# Designing a minibinder against a DUF4864 protein

The target was a DUF4864 domain-containing protein from *Aliiroseovarius*, and the sequence used may represent just one domain of it. Its binding site combined a helical region, the adjoining face of a β-sheet and nearby loops.

Target sequence: MRFPTSLLLAMALMLSPAYAQEQSIEDVISSQIDAFGAQDADKAFSYASPTIQSLFGTPEAFGMMVQNGYPMVQNPAELEYVDQITNGSYTLQRLRIQDQSGQDHWFAYEMIVIDGDWRINGVYRIGPIGLSA

Starting binder, 84 residues: MKEEIREKIRRNVEVSRLLAPGYSEAEKREVADAIRVLEFLEAIVRGERSPSELSGVDPELIESFKRYSSWLRTYFLQQLKKQQ

The two are predicted to dock like this:
């Protein structure tokens, strides 16, 4: 045997992480926003990081936090991805959400990788990018 | 307090500071005010400060906190409502 079993396992492990990270940052954020719009709290919660999940405890508590503090994510009229700022182990995706009244809201989404998947570790309200709040 | 929550607070402060250089001087001050309120609220939730001390905080600081909120800051506001 010129190819030991341990070599084949090593090759499989090196390939697995690449296949596990199939959704981009934008795909994850858009999917969570779509889940909020569909009132699917379980699906929306699934995109949150383990730390956020532990903090709020249940999909229902998490969903209520978003509904009360961030209602514009439930039915956006527009969604624009602006830029990314990478800082070591996390990436801040800045974006604009226009609500149904036409008002713009700017956010930074703190994105981390957990087990090969992008997860949303926090959302920060920010002022308009490059302008005053 | 759990180590995870402490790390999340540290991250919230770090992120807020990373975002600040693109802001006007007025916006930078508002972010700094929001960070102070977050630290104050955390101390109240931990039982190191009385909730009554929040009523002595400048209302302008509270408005800055709401304007530059985050999931973490919303969590702490909810914990305060549960206390009174």
């Amino acid at each position: 045997m010129r190819f030991p079993t341990s070599l084949l396992l090593a090759m499989a492990l090196m390939l697995s992480p690449a296949y596990a990270q199939e959704q981009s940052i934008e795909d994850v954020i858009s999917s969570q926003i779509d889940a909020f719009g569909a009132q699917d709290a379980d699906k929306a919660f699934s995109y949150a990081s383990p730390t956020i999940q532990s903090l709020f405890g249940t999909p229902e508590a998490f969903g209520m936090m978003v509904q009360n503090g961030y209602p514009m994510v439930q039915n956006p009229a527009e969604l624009e991805y602006v830029d990314q700022i990478t800082n070591g182990s996390y990436t801040l995706q800045r974006l604009r959400i226009q609500d149904q009244s036409g008002q713009d809201h700017w956010f930074a989404y703190e994105m981390i990788v957990i087990d090969g998947d992008w997860r949303i570790n926090g959302v920060y309200r920010i002022g308009p990018i490059g302008l005053s709040a | 307090m759990k180590e995870e929550i402490r790390e999340k607070i540290r991250r919230n402060v770090e992120v807020s500071r990373l975002l600040a250089p693109g802001y006007s001087e007025a916006e930078k001050r508002e972010v700094a005010d929001a960070i102070r309120v977050l630290e104050f609220l955390e101390a109240i939730v931990r039982g190191e400060r009385s909730p009554s001390e929040l009523s002595g905080v400048d209302p302008e600081l509270i408005e800055s906190f709401k304007r530059y909120s985050s999931w973490l800051r919303t969590y702490f506001l909810q914990q305060l409502k549960k206390q009174q």

The binder laid its first helix across the sheet, near the target's Tyr90, Leu92, Glu110 and Tyr124. Its fifth helix faced the target's Leu55, Phe56 and Met65. Each mutant was made from the incumbent, the best design at that point, and compared with it. All structures and effects on binding described here were computed, not measured.

## The fifth helix and the target's helical region

The predicted effect of T74D on binding was favorable. Thr74, in the binder's fifth helix, had packed against the target's Met65 and hydrogen-bonded to its Tyr70. Aspartate kept both interactions and also packed against that tyrosine, while the binder's distant Leu18 gained contact with the target's Tyr90 and Leu92. A carboxylate is a good hydrogen-bond acceptor and may have helped seat the whole binder. T74D was carried forward.

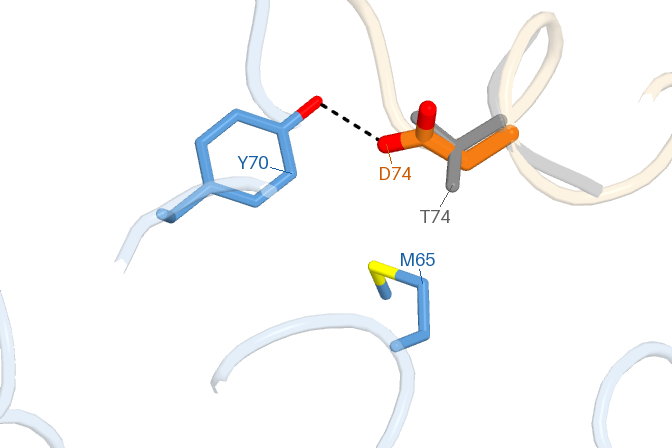
T74D beside the target's Met65 and Tyr70, with the old side chain in gray, the new one in orange and target residues in blue. Here and below, any dashes link polar atoms that lie close in one sampled model; the description keeps to bonds found in a majority of the models.

With L72A, predicted binding came out far weaker than for the incumbent. The binder's Leu72 had only grazed the target's Leu55, and alanine made no consistent contact. Yet the binder's Ser69 and Trp71 lost their backbone hydrogen bonds to the target's Arg125 and Val123, and its Lys8 left the target's Thr51. Leucine may therefore have supported the local structure that positioned these residues.

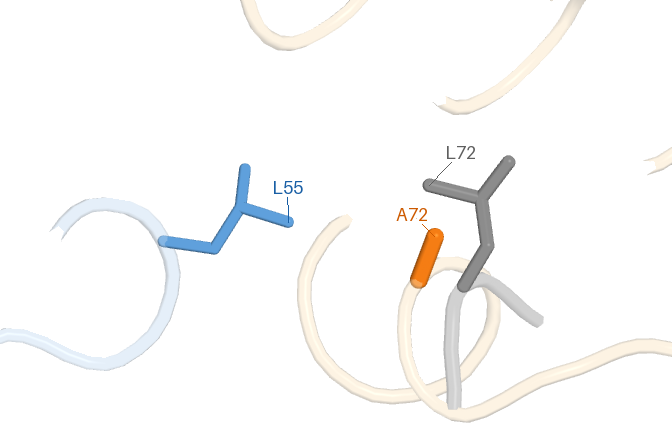
L72A, shown with the target's Leu55.

## The first helix at Tyr124

N12Q was a predicted loss for binding. Asn12, in the binder's first helix, rested against the target's Tyr124, and so did the glutamine that replaced it. The contacts did not explain the decline, although the extra methylene may have made the amide harder to accommodate.

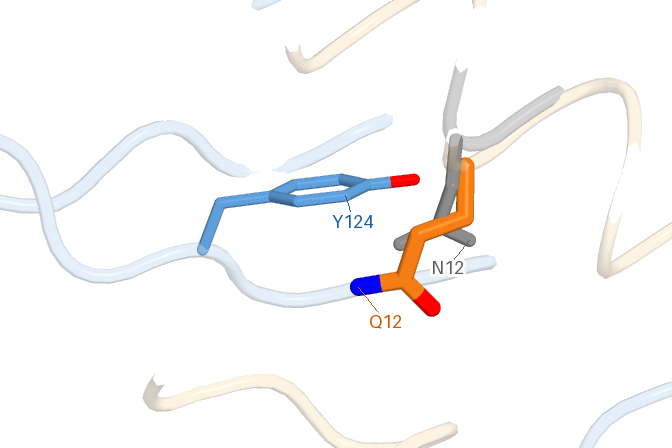
N12Q, shown with the target's Tyr124.

## The Leu55 and Phe56 patch

Predicted affinity for the Y75E mutant fell sharply. Tyr75, on the binder's fifth helix, had covered the target's Leu55 and Phe56, whereas the mutant could not be placed reliably on the target. A charged carboxylate is costly to remove from water, and these nonpolar residues probably offered it nothing in return.

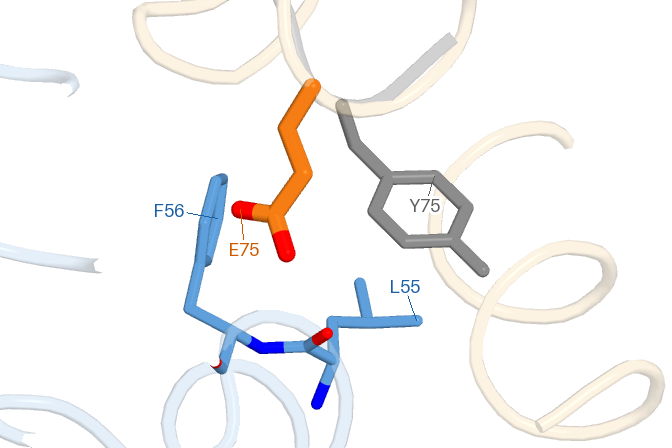
Y75E laid onto the earlier design's pose, with the target's Leu55 and Phe56.

## The first helix across the sheet

Mutant V15F behaved in the prediction as a severely compromised binder. The binder's Val15 sat among the target's Tyr90, Leu92 and Tyr124. Phenylalanine touched the same residues and reached Glu110 as well, so added contact did not mean a better fit. The ring may have been too bulky for the space between helix and sheet.

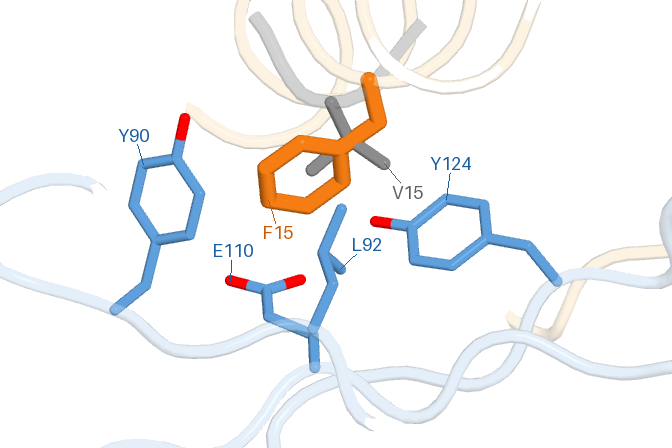
V15F among the target's Tyr90, Leu92, Glu110 and Tyr124.

The computed effect of V15M on binding was strongly detrimental. Valine's packing against the target's Tyr90, Leu92 and Tyr124 gave way to an uncertain binding mode. Methionine is nonpolar and flexible, but it is also longer, and flexibility apparently could not make up for that.

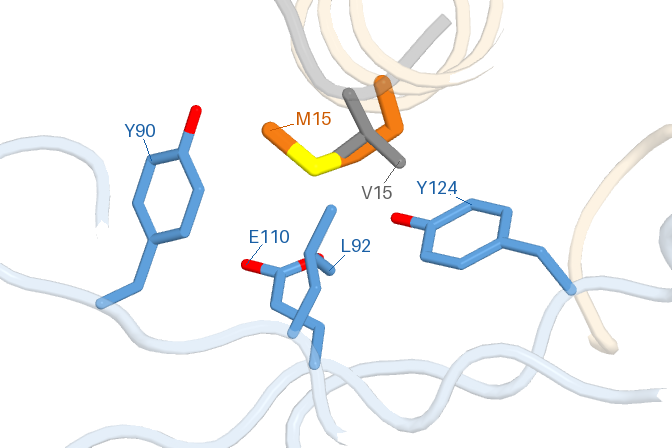
V15M, shown with the target's Tyr90, Leu92, Glu110 and Tyr124.

With E14L, modelled binding was far weaker than for the incumbent. The binder's Glu14 had hydrogen-bonded to the target's Tyr90, and with leucine there was no trustworthy model of the complex. Leucine's side chain cannot accept a hydrogen bond, which suggested that this tyrosine needed a polar partner as well as nonpolar packing.

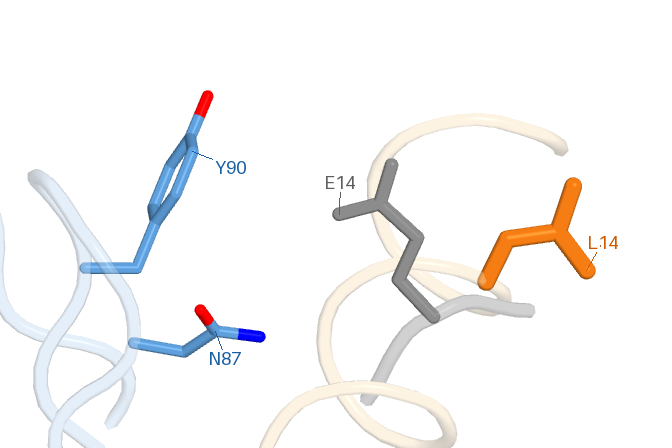
E14L, shown with the target's Asn87 and Tyr90.

V15Y was a large predicted loss for binding. With tyrosine in place of the binder's valine, no dependable arrangement formed against the target's Tyr90, Leu92 and Tyr124. The hydroxyl offered hydrogen bonding, but on a ring that was presumably already too large.

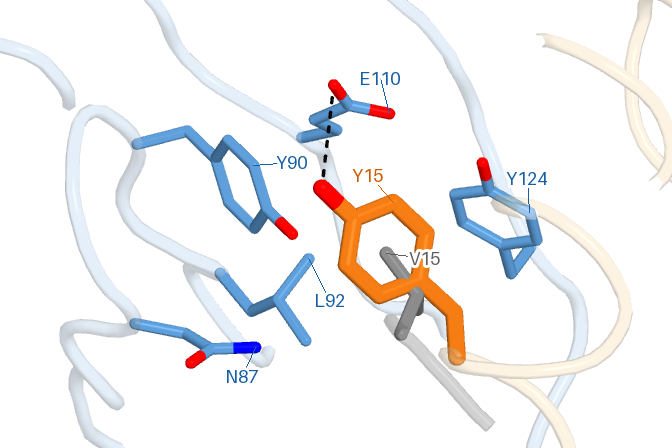
V15Y, shown with the target's Asn87, Tyr90, Leu92, Glu110 and Tyr124.

Predicted affinity for the V15L mutant dropped steeply. Leucine is only one carbon larger than valine, yet it too left the binder without a well-defined position on the target. Valine branches close to the backbone and leucine farther out, so the space among the target's Tyr90, Leu92 and Tyr124 seemed selective for compact shape as well as hydrophobicity.

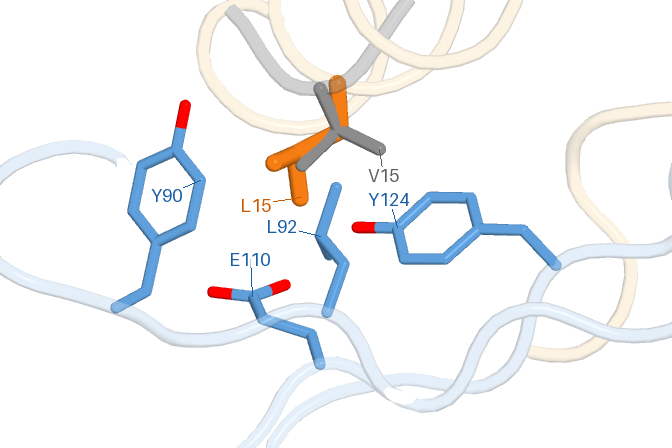
V15L, shown with the target's Tyr90, Leu92, Glu110 and Tyr124.

## Back at Leu55 and Phe56

Mutant Y75V was modelled as a poorer binder than the incumbent. Valine retained the contact that the binder's Tyr75 had made with the target's Phe56, but no longer reached Leu55. The hydrogen bond from the binder's Asp74 to the target's Tyr70 also disappeared, as did Leu18's packing on the target's Tyr90. The penalty was milder than with glutamate, suggesting that nonpolar character did part of the job and the ring's breadth did the rest.

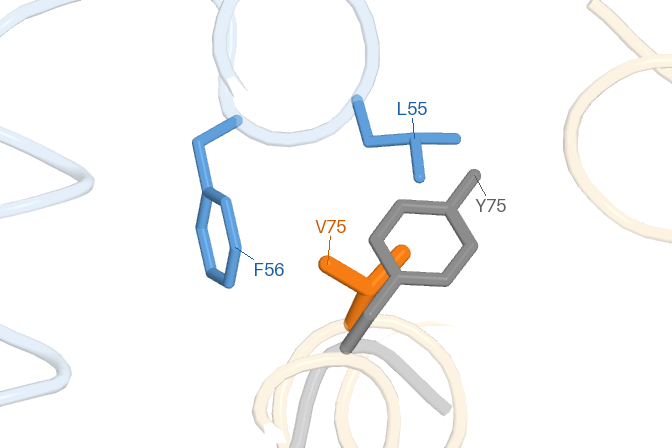
Y75V, shown with the target's Leu55 and Phe56.

## The charge pair at Glu110

The predicted effect of R11K on binding was detrimental. Arg11, in the binder's first helix, packed against the target's Tyr90 and Glu110 and formed a salt bridge with the latter. Lysine preserved all of this, so no lost contact accounted for the result. Arginine's flat guanidinium group may have met the ring and carboxylate with better geometry.

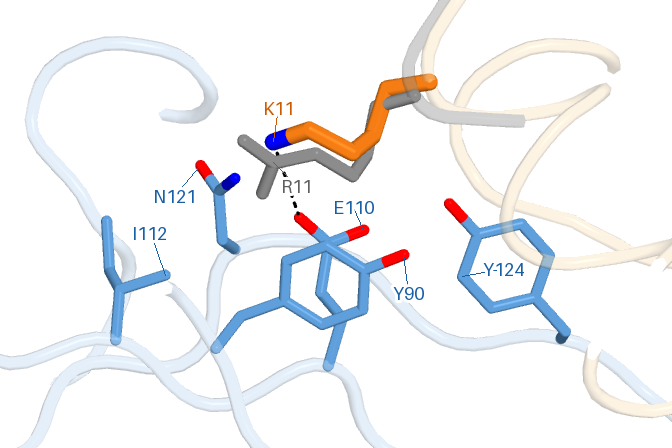
R11K, shown with the target's Tyr90, Glu110, Ile112, Asn121 and Tyr124.

## The edges of the helical region

With Q78M, predicted binding came out stronger than for the incumbent. Gln78, farther along the binder's fifth helix, had touched only the target's Phe56. Methionine kept that contact and extended it to Ala61 and Met65. Replacing a polar amide with a nonpolar chain of similar length plausibly suited this hydrophobic surface. Q78M joined T74D in the new incumbent.

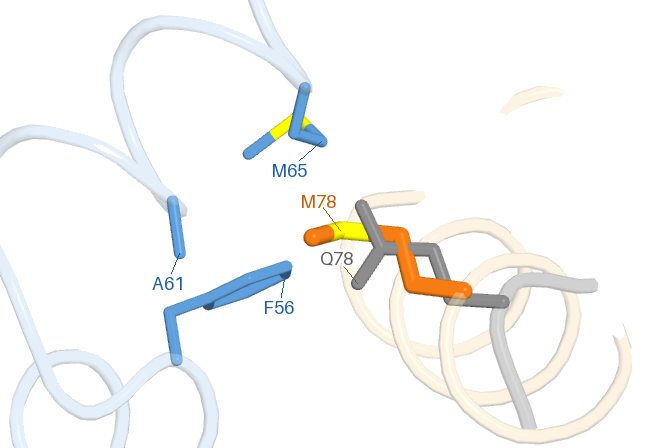
Q78M, shown with the target's Phe56, Ala61 and Met65.

E4F was binding-neutral in the prediction. Glu4, near the start of the binder's first helix, had hydrogen-bonded to the target's Ser54, whereas phenylalanine packed against Ser54 and Leu55. The new packing may have roughly repaid the lost hydrogen bond. The incumbent kept its glutamate.

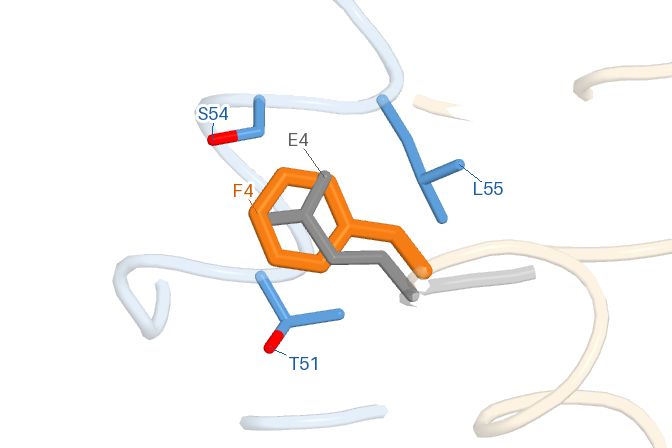
E4F, shown with the target's Thr51, Ser54 and Leu55.

## Where the target's helices meet its sheet

Predicted affinity for the W71F mutant went down. Trp71, in the binder's fifth helix, occupied a pocket formed by the target's Ile52, Phe62, Met65, Tyr70, Ile120, Gly122 and Val123, and its backbone hydrogen-bonded to that of Val123. Phenylalanine packed only against Ile52 and Phe56, with a backbone hydrogen bond to Tyr70 instead. The binder's Glu4, Lys8 and Leu18 also lost contacts. The smaller ring probably underfilled the pocket and let the binder shift.

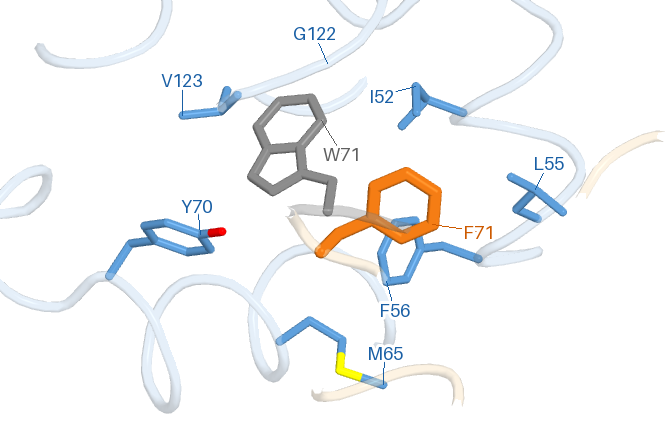
W71F, shown with the target's Ile52, Leu55, Phe56, Met65, Tyr70, Gly122 and Val123.

Mutant D74T behaved computationally as a much weaker binder. This substitution restored the original threonine, now alongside Met78. It kept the contact with the target's Met65 and the hydrogen bond to Tyr70, but lost the packing on that tyrosine, although the binder's Trp71 gained a backbone hydrogen bond to it. Over the sheet, the binder's Leu18 left the target's Tyr90 and Leu92, and Leu19 left Ala108. This largely mirrored T74D and supported the inference that aspartate helped seat both helices.

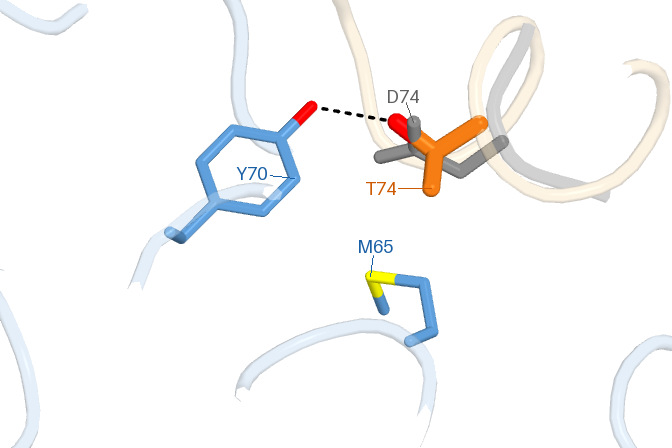
D74T, shown with the target's Met65 and Tyr70.

The modelled effect of W71K on binding was severely detrimental. The binder's tryptophan had filled the pocket between the target's Ile52, Phe62 and Val123, but the lysine mutant found no reliable placement. A slender, charged chain would both leave space empty and bring charge into a largely nonpolar cavity, which could explain why it fared worse than phenylalanine.

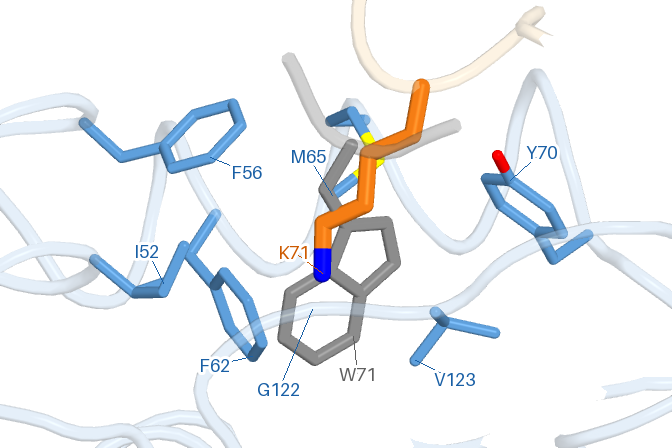
W71K, shown with the target's Ile52, Phe56, Phe62, Met65, Tyr70, Gly122 and Val123.

## The sheet face and Leu55 revisited

With V15F, now tested in the presence of Met78, predicted binding again came out far weaker than for the incumbent. The ring added the target's Glu110 to valine's contacts, as before. Meanwhile the binder's Leu18 lost the target's Asn87 and Tyr90, and its Met1 lost Leu55. Losses on both sides of the substitution were consistent with an oversized side chain displacing the first helix.

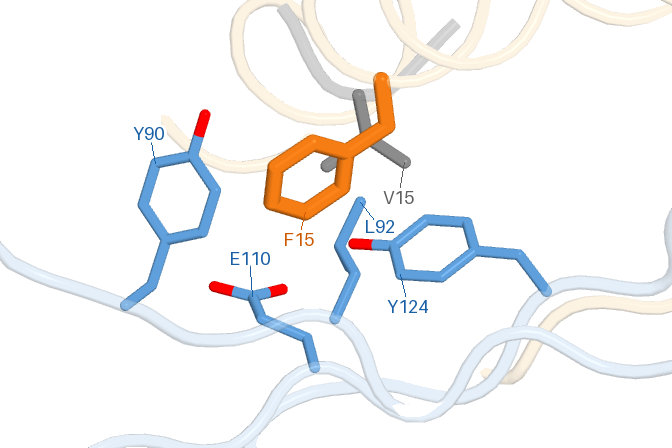
V15F, shown with the target's Tyr90, Leu92, Glu110 and Tyr124.

L72F was a large predicted loss for binding. The binder's Leu72 had just brushed the target's Leu55, and phenylalanine made no lasting contact despite its size. The binder's Leu18 and Leu19 lost their packing on the target's Tyr90 and Ala108, respectively. Since both alanine and phenylalanine fared badly, leucine's size and shape probably mattered for the binder's own packing.

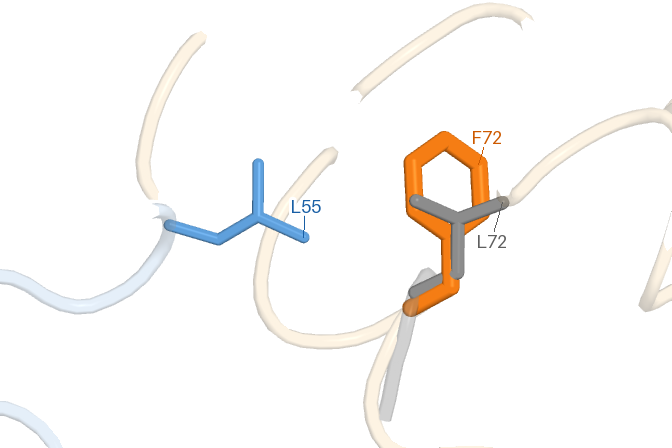
L72F, shown with the target's Leu55.

## The resulting design

The best design overall was T74D+Q78M. Its interface was modelled with confidence, and its predicted binding was far better than that of the starting design.

Final sequence: MKEEIREKIRRNVEVSRLLAPGYSEAEKREVADAIRVLEFLEAIVRGERSPSELSGVDPELIESFKRYSSWLRDYFLMQLKKQQ

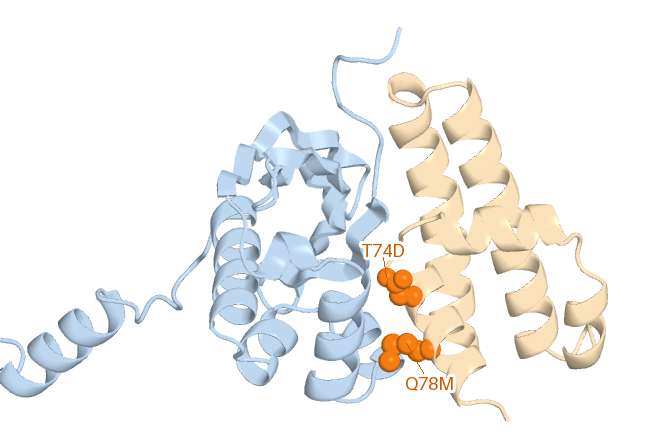
The final complex, with the target in pale blue, the binder in pale orange and the side chains that differ from the start as orange spheres.

## What the target wants from a binder

On the binder's fifth helix, the predictions favored tryptophan at position 71 to fill the pocket between the target's helices and sheet, and aspartate at 74 to engage the target's Tyr70. They favored a broad aromatic side chain at 75, over the target's Leu55 and Phe56, and methionine at 78, against its Phe56, Ala61 and Met65. Leucine was preferred at 72 even though it scarcely met the target.

On the first helix, they favored compact valine at 15, asparagine over glutamine at 12, arginine at 11 to pair with the target's Glu110, and glutamate at 14 to hydrogen-bond to its Tyr90. Position 4 accepted either glutamate or phenylalanine. The binder's Lys8, Leu18 and Leu19 also contacted the sheet, but were never varied.

The predictions argued against extra bulk at 15, charged or smaller side chains at 71 and 75, resizing 72, and removing the polar group at 14. Even conservative substitutions that preserved their contacts could lower predicted affinity.